Client: A tryptophan sits in a loop of this otherwise mostly helical site. The target is an ESAT-6-like protein from Paenibacillus, and the design is a 63-residue minibinder.

Target sequence: MSRIIADIAALERAASHFAAAGQQLGQIAGEPQKRKASIEWSGRAEQKYSVAWNESERTLHRLTALASQMASQCQGVAEALRRADEEERRREREGR

Starting binder: MSAFEFLKKNGGSNTLEEFLSALAKVKDLLSRLIDAADDDDDDSEDLRKQLRSVMKQIDEIME

Modelled complex:
Amino acid sequence: MSRIIADIAALERAASHFAAAGQQLGQIAGEPQKRKASIEWSGRAEQKYSVAWNESERTLHRLTALASQMASQCQGVAEALRRADEEERRREREGR
Amino acid sequence: MSAFEFLKKNGGSNTLEEFLSALAKVKDLLSRLIDAADDDDDDSEDLRKQLRSVMKQIDEIME
């Protein structure tokens, strides 16, 4: 099986994107939560917003963790492909 | 072959599926929060801007 340099580059780009997304996701709950706490709510609107916000915050935390895990997995696969490609090229040179 | 296909082949498919499911749910919840923050004051506008920024970043992940 031959590896493609483009596949390694795509995985490294994906790892960078997931890592950046994880950092941004870690930030995004802070400002909306601060705004929520400072808003004077009517009772029914406050209840509807709080239920949806609690679900969003839990899901954002899960998404942040998944983004970090995806970043690590993409980088790990890219490293494995790079090593296997280097080993295949080394074998070609030695097998002459 | 895309990064997602490589993750599927190399044991990352459960994490990818969970990520995509959580991503879809967050986008739906954020849309509902933007609608809920429909006041005309500056605090609500800042909240909508932050929520829209998250939506844009999520879309960029899916490029």

Consultant: Every structure and binding effect we discuss is inferred by computation, not observed in an experiment. Each step is compared with the baseline, the best design so far. The starting binder has no reliable placement on the target.

Client: What comes of binder alanine 36 to lysine in helix 2, with leucine 51 to lysine in helix 3?

Consultant: The pair is predicted to be damaging and is dropped. Both replacements put charge where there was a nonpolar side chain, but neither design docks convincingly, so contacts cannot explain the result.

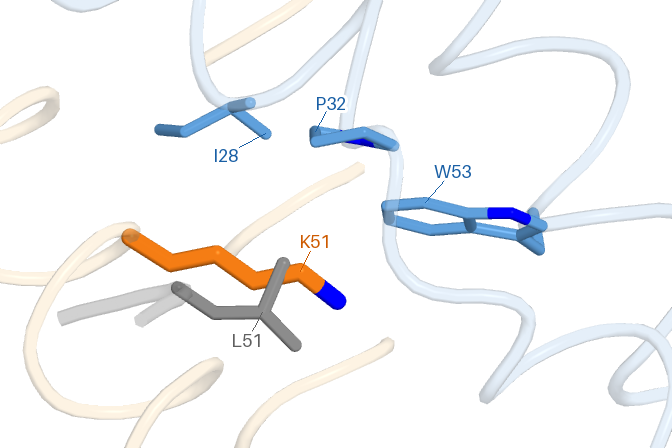
Binder leucine 51 to lysine, with the old side chain gray, the new one orange, and target Ile28, Pro32 and Trp53 blue. The close-ups each come from a single predicted structure, whose polar contacts are dashed; the text counts only contacts that most of the models share.

Client: And leucine 33 to glutamate in helix 2, with isoleucine 61 to leucine in helix 3?

Consultant: This step is predicted to be deleterious, so the baseline stands. One replacement adds charge and the other shifts a branch point. The placement remains uncertain, and neither can be singled out.

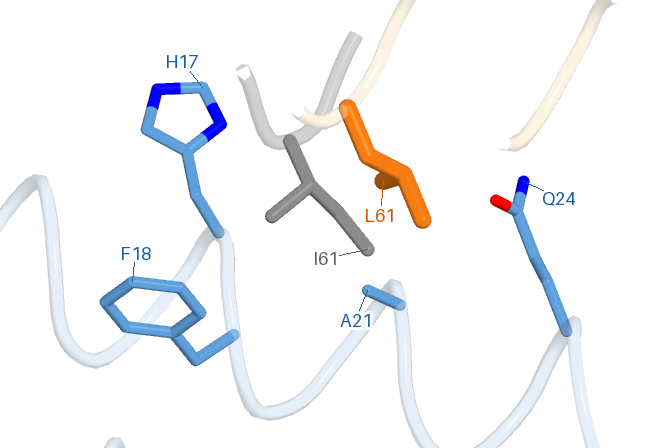
Binder isoleucine 61 to leucine, with target His17, Phe18, Ala21 and Gln24.

Client: What about leucine 29 to aspartate with leucine 47 to methionine?

Consultant: The predicted effect is neutral, and neither is kept. Helix 2 gains an acid and helix 3 a more flexible side chain, but without a settled interface this says little about either position.

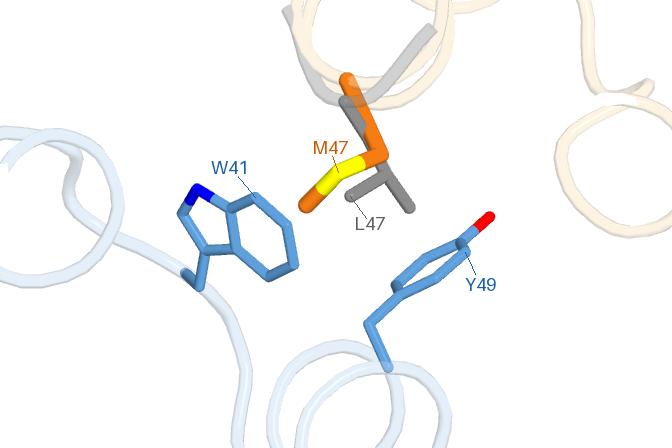
Binder leucine 47 to methionine, with target Trp41 and Tyr49 and the old binder overlaid on the new pose.

Client: How does aspartate 40 to glutamine fare?

Consultant: It is predicted to be strongly advantageous and enters the baseline. The binder now has a defined placement. Its Gln40, in helix 2, rests against target Ile39 and the loop tryptophan, Trp41, and hydrogen bonds to the backbone of target Glu40 and Ser42. Glutamine probably suits this loop because it is longer than aspartate, uncharged, and able to donate hydrogen bonds as well as accept them.

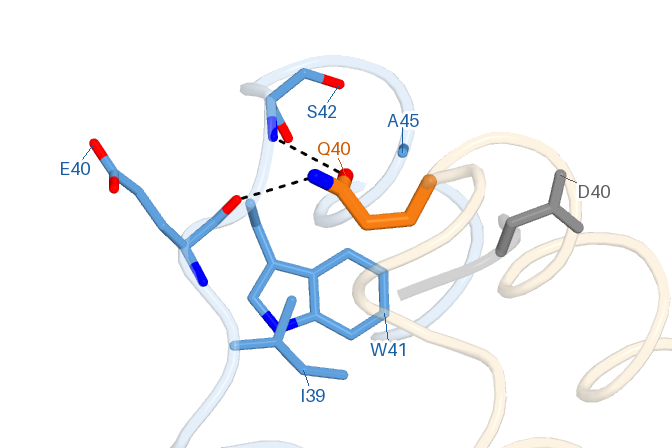
Binder aspartate 40 to glutamine, with target Ile39, Glu40, Trp41 and Ser42 and the old binder overlaid on the new pose.

Client: What does phenylalanine 4 to serine do in helix 1?

Consultant: It is predicted to be damaging, so phenylalanine stays. Binder Phe4 lies against target Phe18, whereas serine finds no lasting partner, presumably being too small and polar to replace the ring. Binder Gln40 also loses touch with target Ile39.

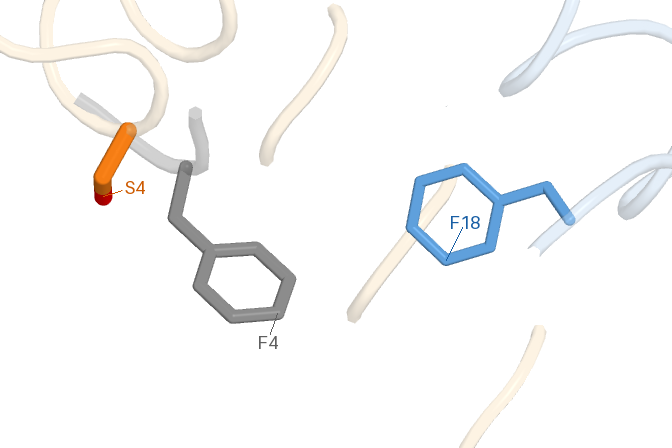
Binder phenylalanine 4 to serine, with target Phe18.

Client: Suppose we take phenylalanine 6 to isoleucine and glutamine 40 to leucine.

Consultant: Together they are predicted to be severely deleterious and are discarded. Binder Ile6 still meets target Asp7 and Leu11. Binder Leu40 retains only target Trp41, and its side chain cannot hydrogen bond to the loop. That loss is a plausible cause, though it is not isolated and packing also shifts along helix 2.

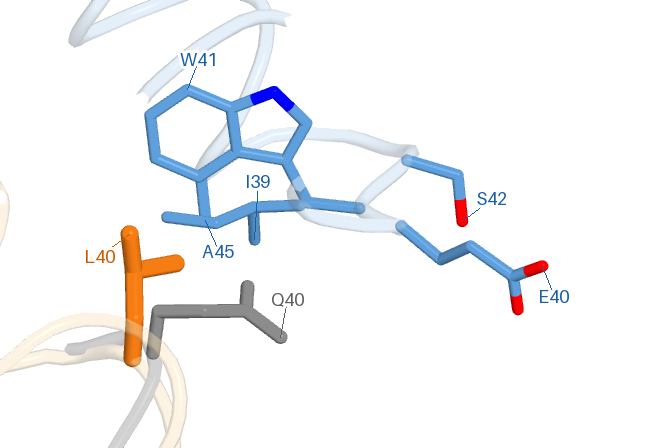
Binder glutamine 40 to leucine, with target Ile39, Glu40, Trp41 and Ser42.

Client: And alanine 36 to aspartate?

Consultant: A strongly damaging effect is predicted, and alanine stays. Binder Ala36 nestles against target Lys48 and Tyr49. Aspartate trades that packing for a salt bridge to the lysine, while binder Asp39 loses its own bridge to it. Binder Gln40 also loses part of its hold on the loop. The new charge seems to compete for a partner that is already taken.

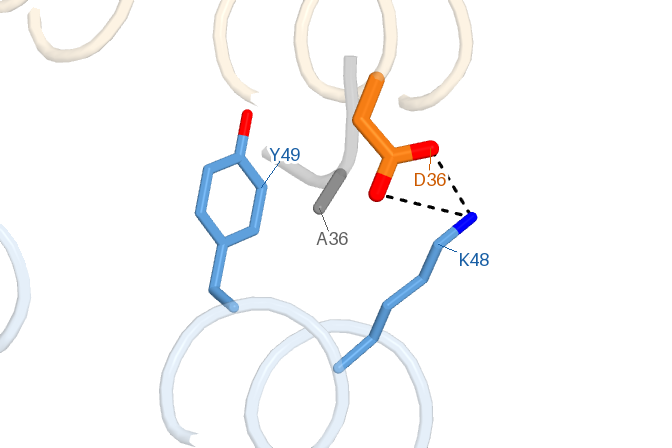
Binder alanine 36 to aspartate, with target Lys48 and Tyr49.

Client: What about alanine 37 to leucine with glutamine 50 to tyrosine?

Consultant: The combination is predicted to be deleterious and is left behind. In helix 2, Leu37 keeps target Tyr49 and adds Trp41. In helix 3, Tyr50 keeps target Pro32 and adds Glu31 and Arg35. However, binder Asp39 loses its salt bridge, and Gln40 parts from target Ile39 and Glu40. The extra bulk may disturb the fit at the loop.

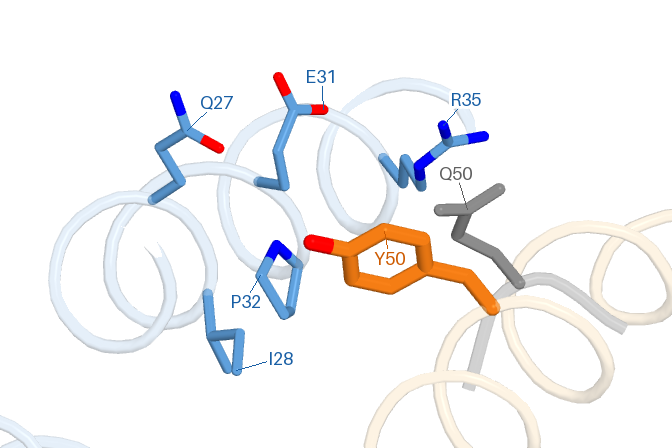
Binder glutamine 50 to tyrosine, with target Glu31, Pro32 and Arg35.

Client: How about leucine 16 to phenylalanine in helix 2?

Consultant: It is predicted to be tolerated, with no clear gain, so the baseline is unchanged. Either side chain touches target Met70, and the ring finds no additional partner.

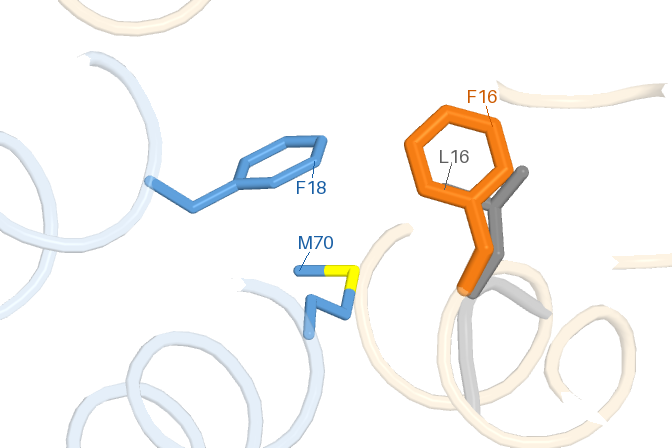
Binder leucine 16 to phenylalanine, with target Phe18 and Met70.

Client: And leucine 7 to phenylalanine in helix 1?

Consultant: This replacement is predicted to be beneficial and is carried forward. Leucine only grazes target Gln73 and Cys74, while phenylalanine settles against both and reaches target Phe18 and Met70. The ring appears to fill a largely nonpolar space. Elsewhere, binder Gln57 and the Ile61 backbone gain hydrogen bonds to target Gln24 and His17 respectively, though binder Val54 leaves target Pro32.

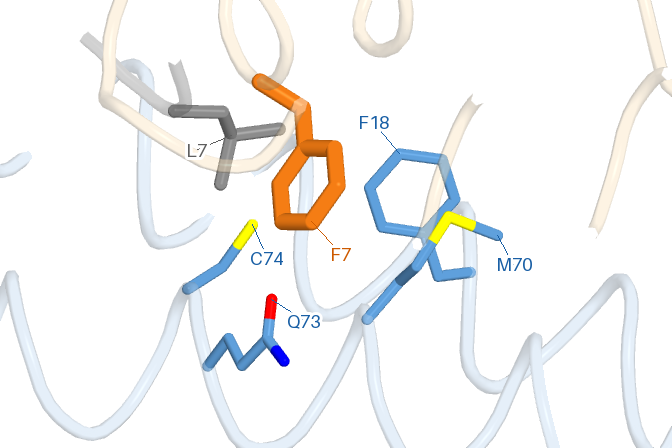
Binder leucine 7 to phenylalanine, with target Phe18, Met70, Gln73 and Cys74 and the old binder overlaid on the new pose.

Client: What follows from phenylalanine 6 to threonine with leucine 33 to isoleucine?

Consultant: The step is predicted to be highly damaging, and neither is adopted. Binder Thr6 keeps target Ala10 and Leu11 and exchanges Asp7 for Ala14. Binder Ile33, like leucine, meets target Tyr49, Ala52 and Trp53. These contacts hardly explain so large a decline. Both new residues branch close to the backbone, which can be costly in a helix, but that is conjecture here.

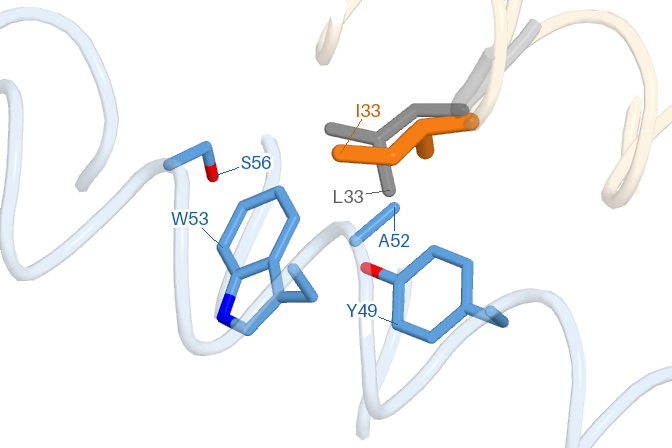
Binder leucine 33 to isoleucine, with target Tyr49, Ala52 and Trp53.

Client: What of leucine 29 to phenylalanine?

Consultant: It is predicted to be deleterious, so leucine remains. Both touch target Glu55 and Ser56, but with the ring present, binder Lys25 loses target Glu55 and Thr59, salt bridge included. The larger residue may crowd its neighbor one helical turn away.

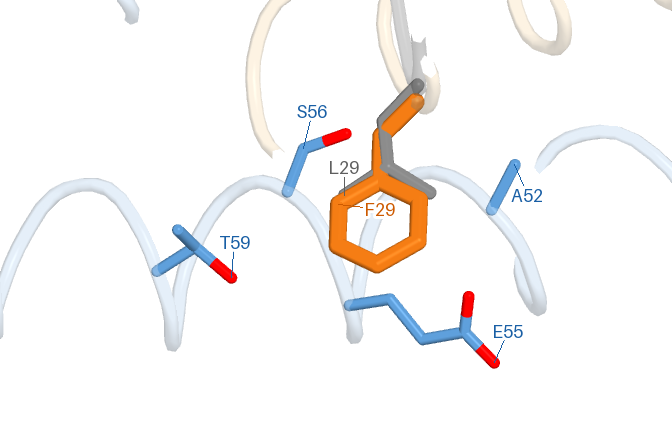
Binder leucine 29 to phenylalanine, with target Glu55, Ser56 and Thr59.

Client: And glutamate 18 to serine in helix 2?

Consultant: The prediction is neutral, and the baseline holds. Serine touches target Leu66 as glutamate does, suggesting that the negative charge contributes little here.

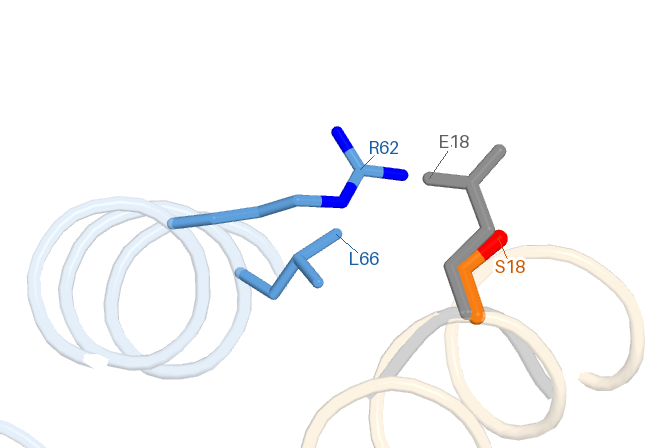
Binder glutamate 18 to serine, with target Arg62 and Leu66.

Client: What does leucine 47 to methionine do by itself?

Consultant: On this baseline it is predicted to be severely damaging and is rejected. Binder Leu47 sits among target Pro32, Arg35, Lys36, Ile39, Trp41 and Tyr49. Methionine loses Pro32 and Lys36, and binder Ala36 and Ala37 come away from target Tyr49. Leucine's compact, branched shape probably fits this hollow better. The earlier neutral result involves a second replacement and a binder with no settled interface to lose.

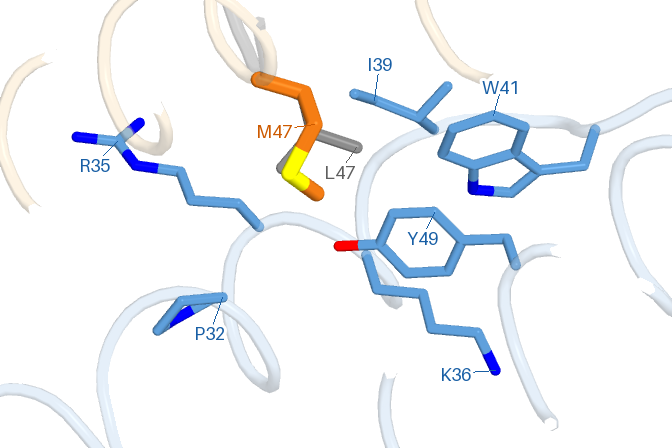
Binder leucine 47 to methionine, with target Pro32, Arg35, Lys36, Ile39, Trp41 and Tyr49.

Client: How about phenylalanine 6 to valine with glutamate 18 to lysine?

Consultant: The pair is predicted to be advantageous, and both join the baseline. Binder Val6 keeps target Ala10 and Leu11 and swaps Asp7 for Ala14, giving it wholly nonpolar partners. Binder Lys18 still touches target Leu66. Binder Phe4, Asn10 and Gln57 pick up target Met70, Leu11 and Ile28 respectively. Neither replacement can take the credit alone, particularly as threonine reaches the same partners as valine.

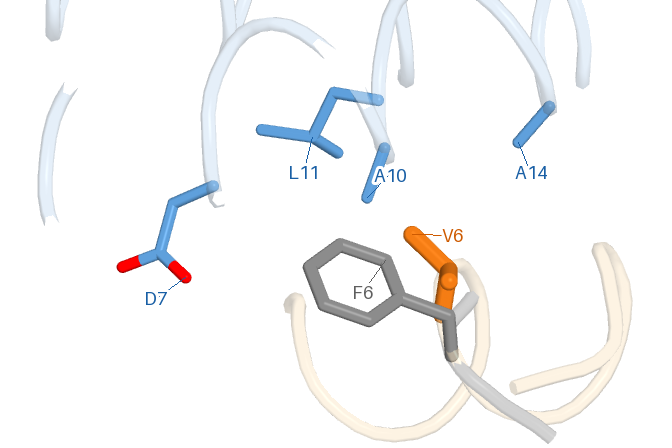
Binder phenylalanine 6 to valine, with target Asp7, Ala10, Leu11 and Ala14.

Client: What about aspartate 46 to glutamate with valine 54 to tryptophan, both in helix 3?

Consultant: A deleterious effect is predicted, so they are set aside. Binder Glu46 still touches target Arg35 but lacks aspartate's salt bridge. Binder Trp54 adds target Glu31 and Trp53 to valine's partners on this baseline, Ile28 and Pro32. Meanwhile binder Leu51 loses target Pro32, and binder Gln57 loses target Ile28. This step alone cannot divide the blame.

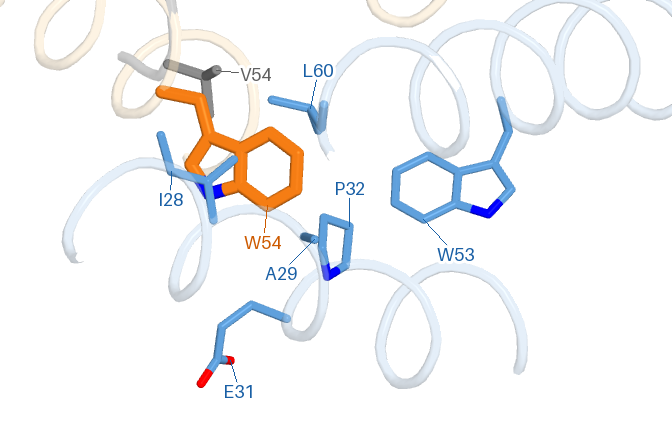
Binder valine 54 to tryptophan, with target Ile28, Glu31, Pro32 and Trp53.

Client: And valine 54 to tryptophan alone?

Consultant: It is predicted to be damaging, and valine stays. Tryptophan meets the same target Ile28 and Pro32, but binder Leu47 loses target Pro32 and Arg35, and binder Ala37 loses target Tyr49. In both designs containing it, the large ring seems to cost other residues their fit.

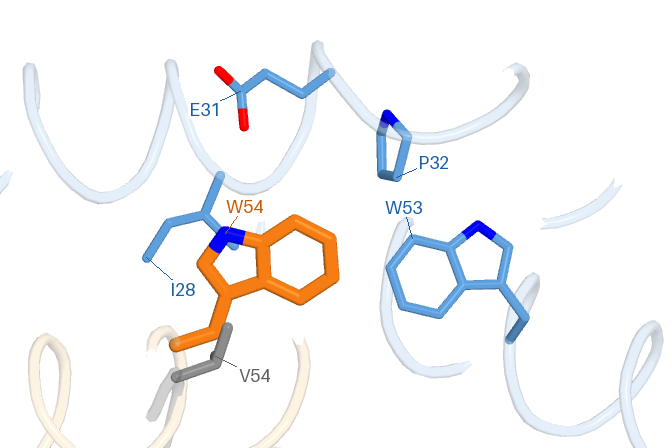
Binder valine 54 to tryptophan, shown beside target Ile28, Glu31, Pro32 and Trp53.

Client: What happens with leucine 23 to glutamate and alanine 37 to phenylalanine?

Consultant: These helix 2 replacements are predicted to be deleterious together and are not kept. Binder Leu23 rests on target Leu63, which the charged glutamate scarcely reaches. Binder Phe37 adds target Trp41 alongside Tyr49. Other packing grows around target Trp53 and Leu60 but recedes from Ala67 and Met70. Either the charge or the bulk could be responsible.

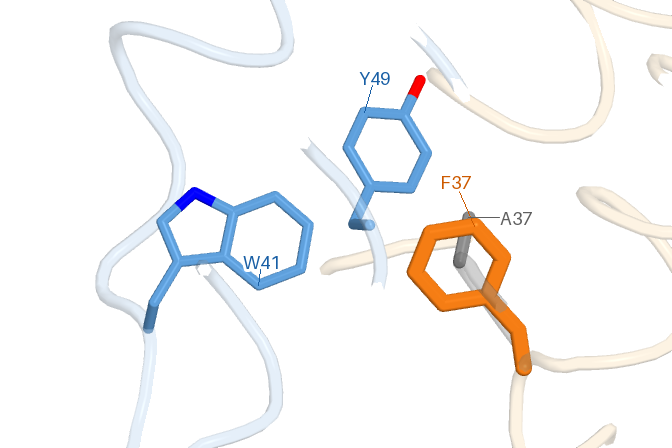
Binder alanine 37 to phenylalanine, with target Trp41 and Tyr49.

Client: And aspartate 46 to glutamate alone?

Consultant: It is predicted to be neutral, leaving the baseline as it is. Contact with target Arg35 persists without the salt bridge. That bridge therefore seems dispensable, and tryptophan is the likelier problem in the earlier pair.

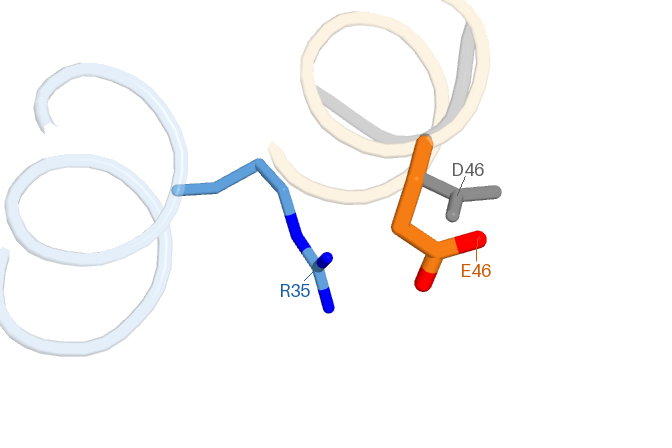
Binder aspartate 46 to glutamate, with target Arg35.

Client: Which design comes out best overall?

Consultant: The one combining phenylalanine 6 to valine, leucine 7 to phenylalanine, glutamate 18 to lysine and aspartate 40 to glutamine. The set is predicted to be strongly beneficial relative to the start, with a confidently modelled interface.

Final binder: MSAFEVFKKNGGSNTLEKFLSALAKVKDLLSRLIDAADDQDDDSEDLRKQLRSVMKQIDEIME

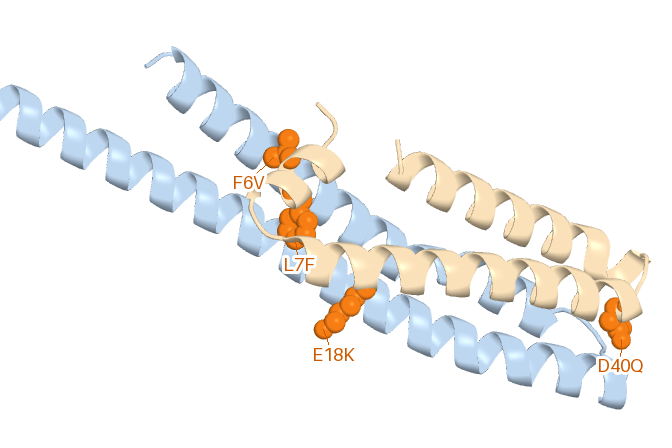
The whole final complex, with the target pale blue, the binder pale orange, and side chains that differ from the start as orange spheres.

Client: So what does this target want from a binder?

Consultant: The predictions favor glutamine at binder position 40, hydrogen bonding to the backbone on either side of target Trp41, and leucine at 47, tucked between that tryptophan and its neighbors. They also favor phenylalanines at binder positions 4 and 7, against target Phe18 and Met70. Binder Val6 and Lys18 are supported only as a pair.

Along helix 2, binder Phe19, Leu23, Val26 and Leu33 cover a largely nonpolar stretch that includes target Leu63 and Trp53, although no step isolates their contributions. Binder Lys25 and Asp39 add salt bridges to target Glu55 and Lys48.

The predictions argue against an acid at binder position 36, large rings at 29 and 54 and, less certainly, bulk at 37. They favor a larger side chain where it appears to fill empty space, and disfavor it where it seems to unsettle neighbors that already fit.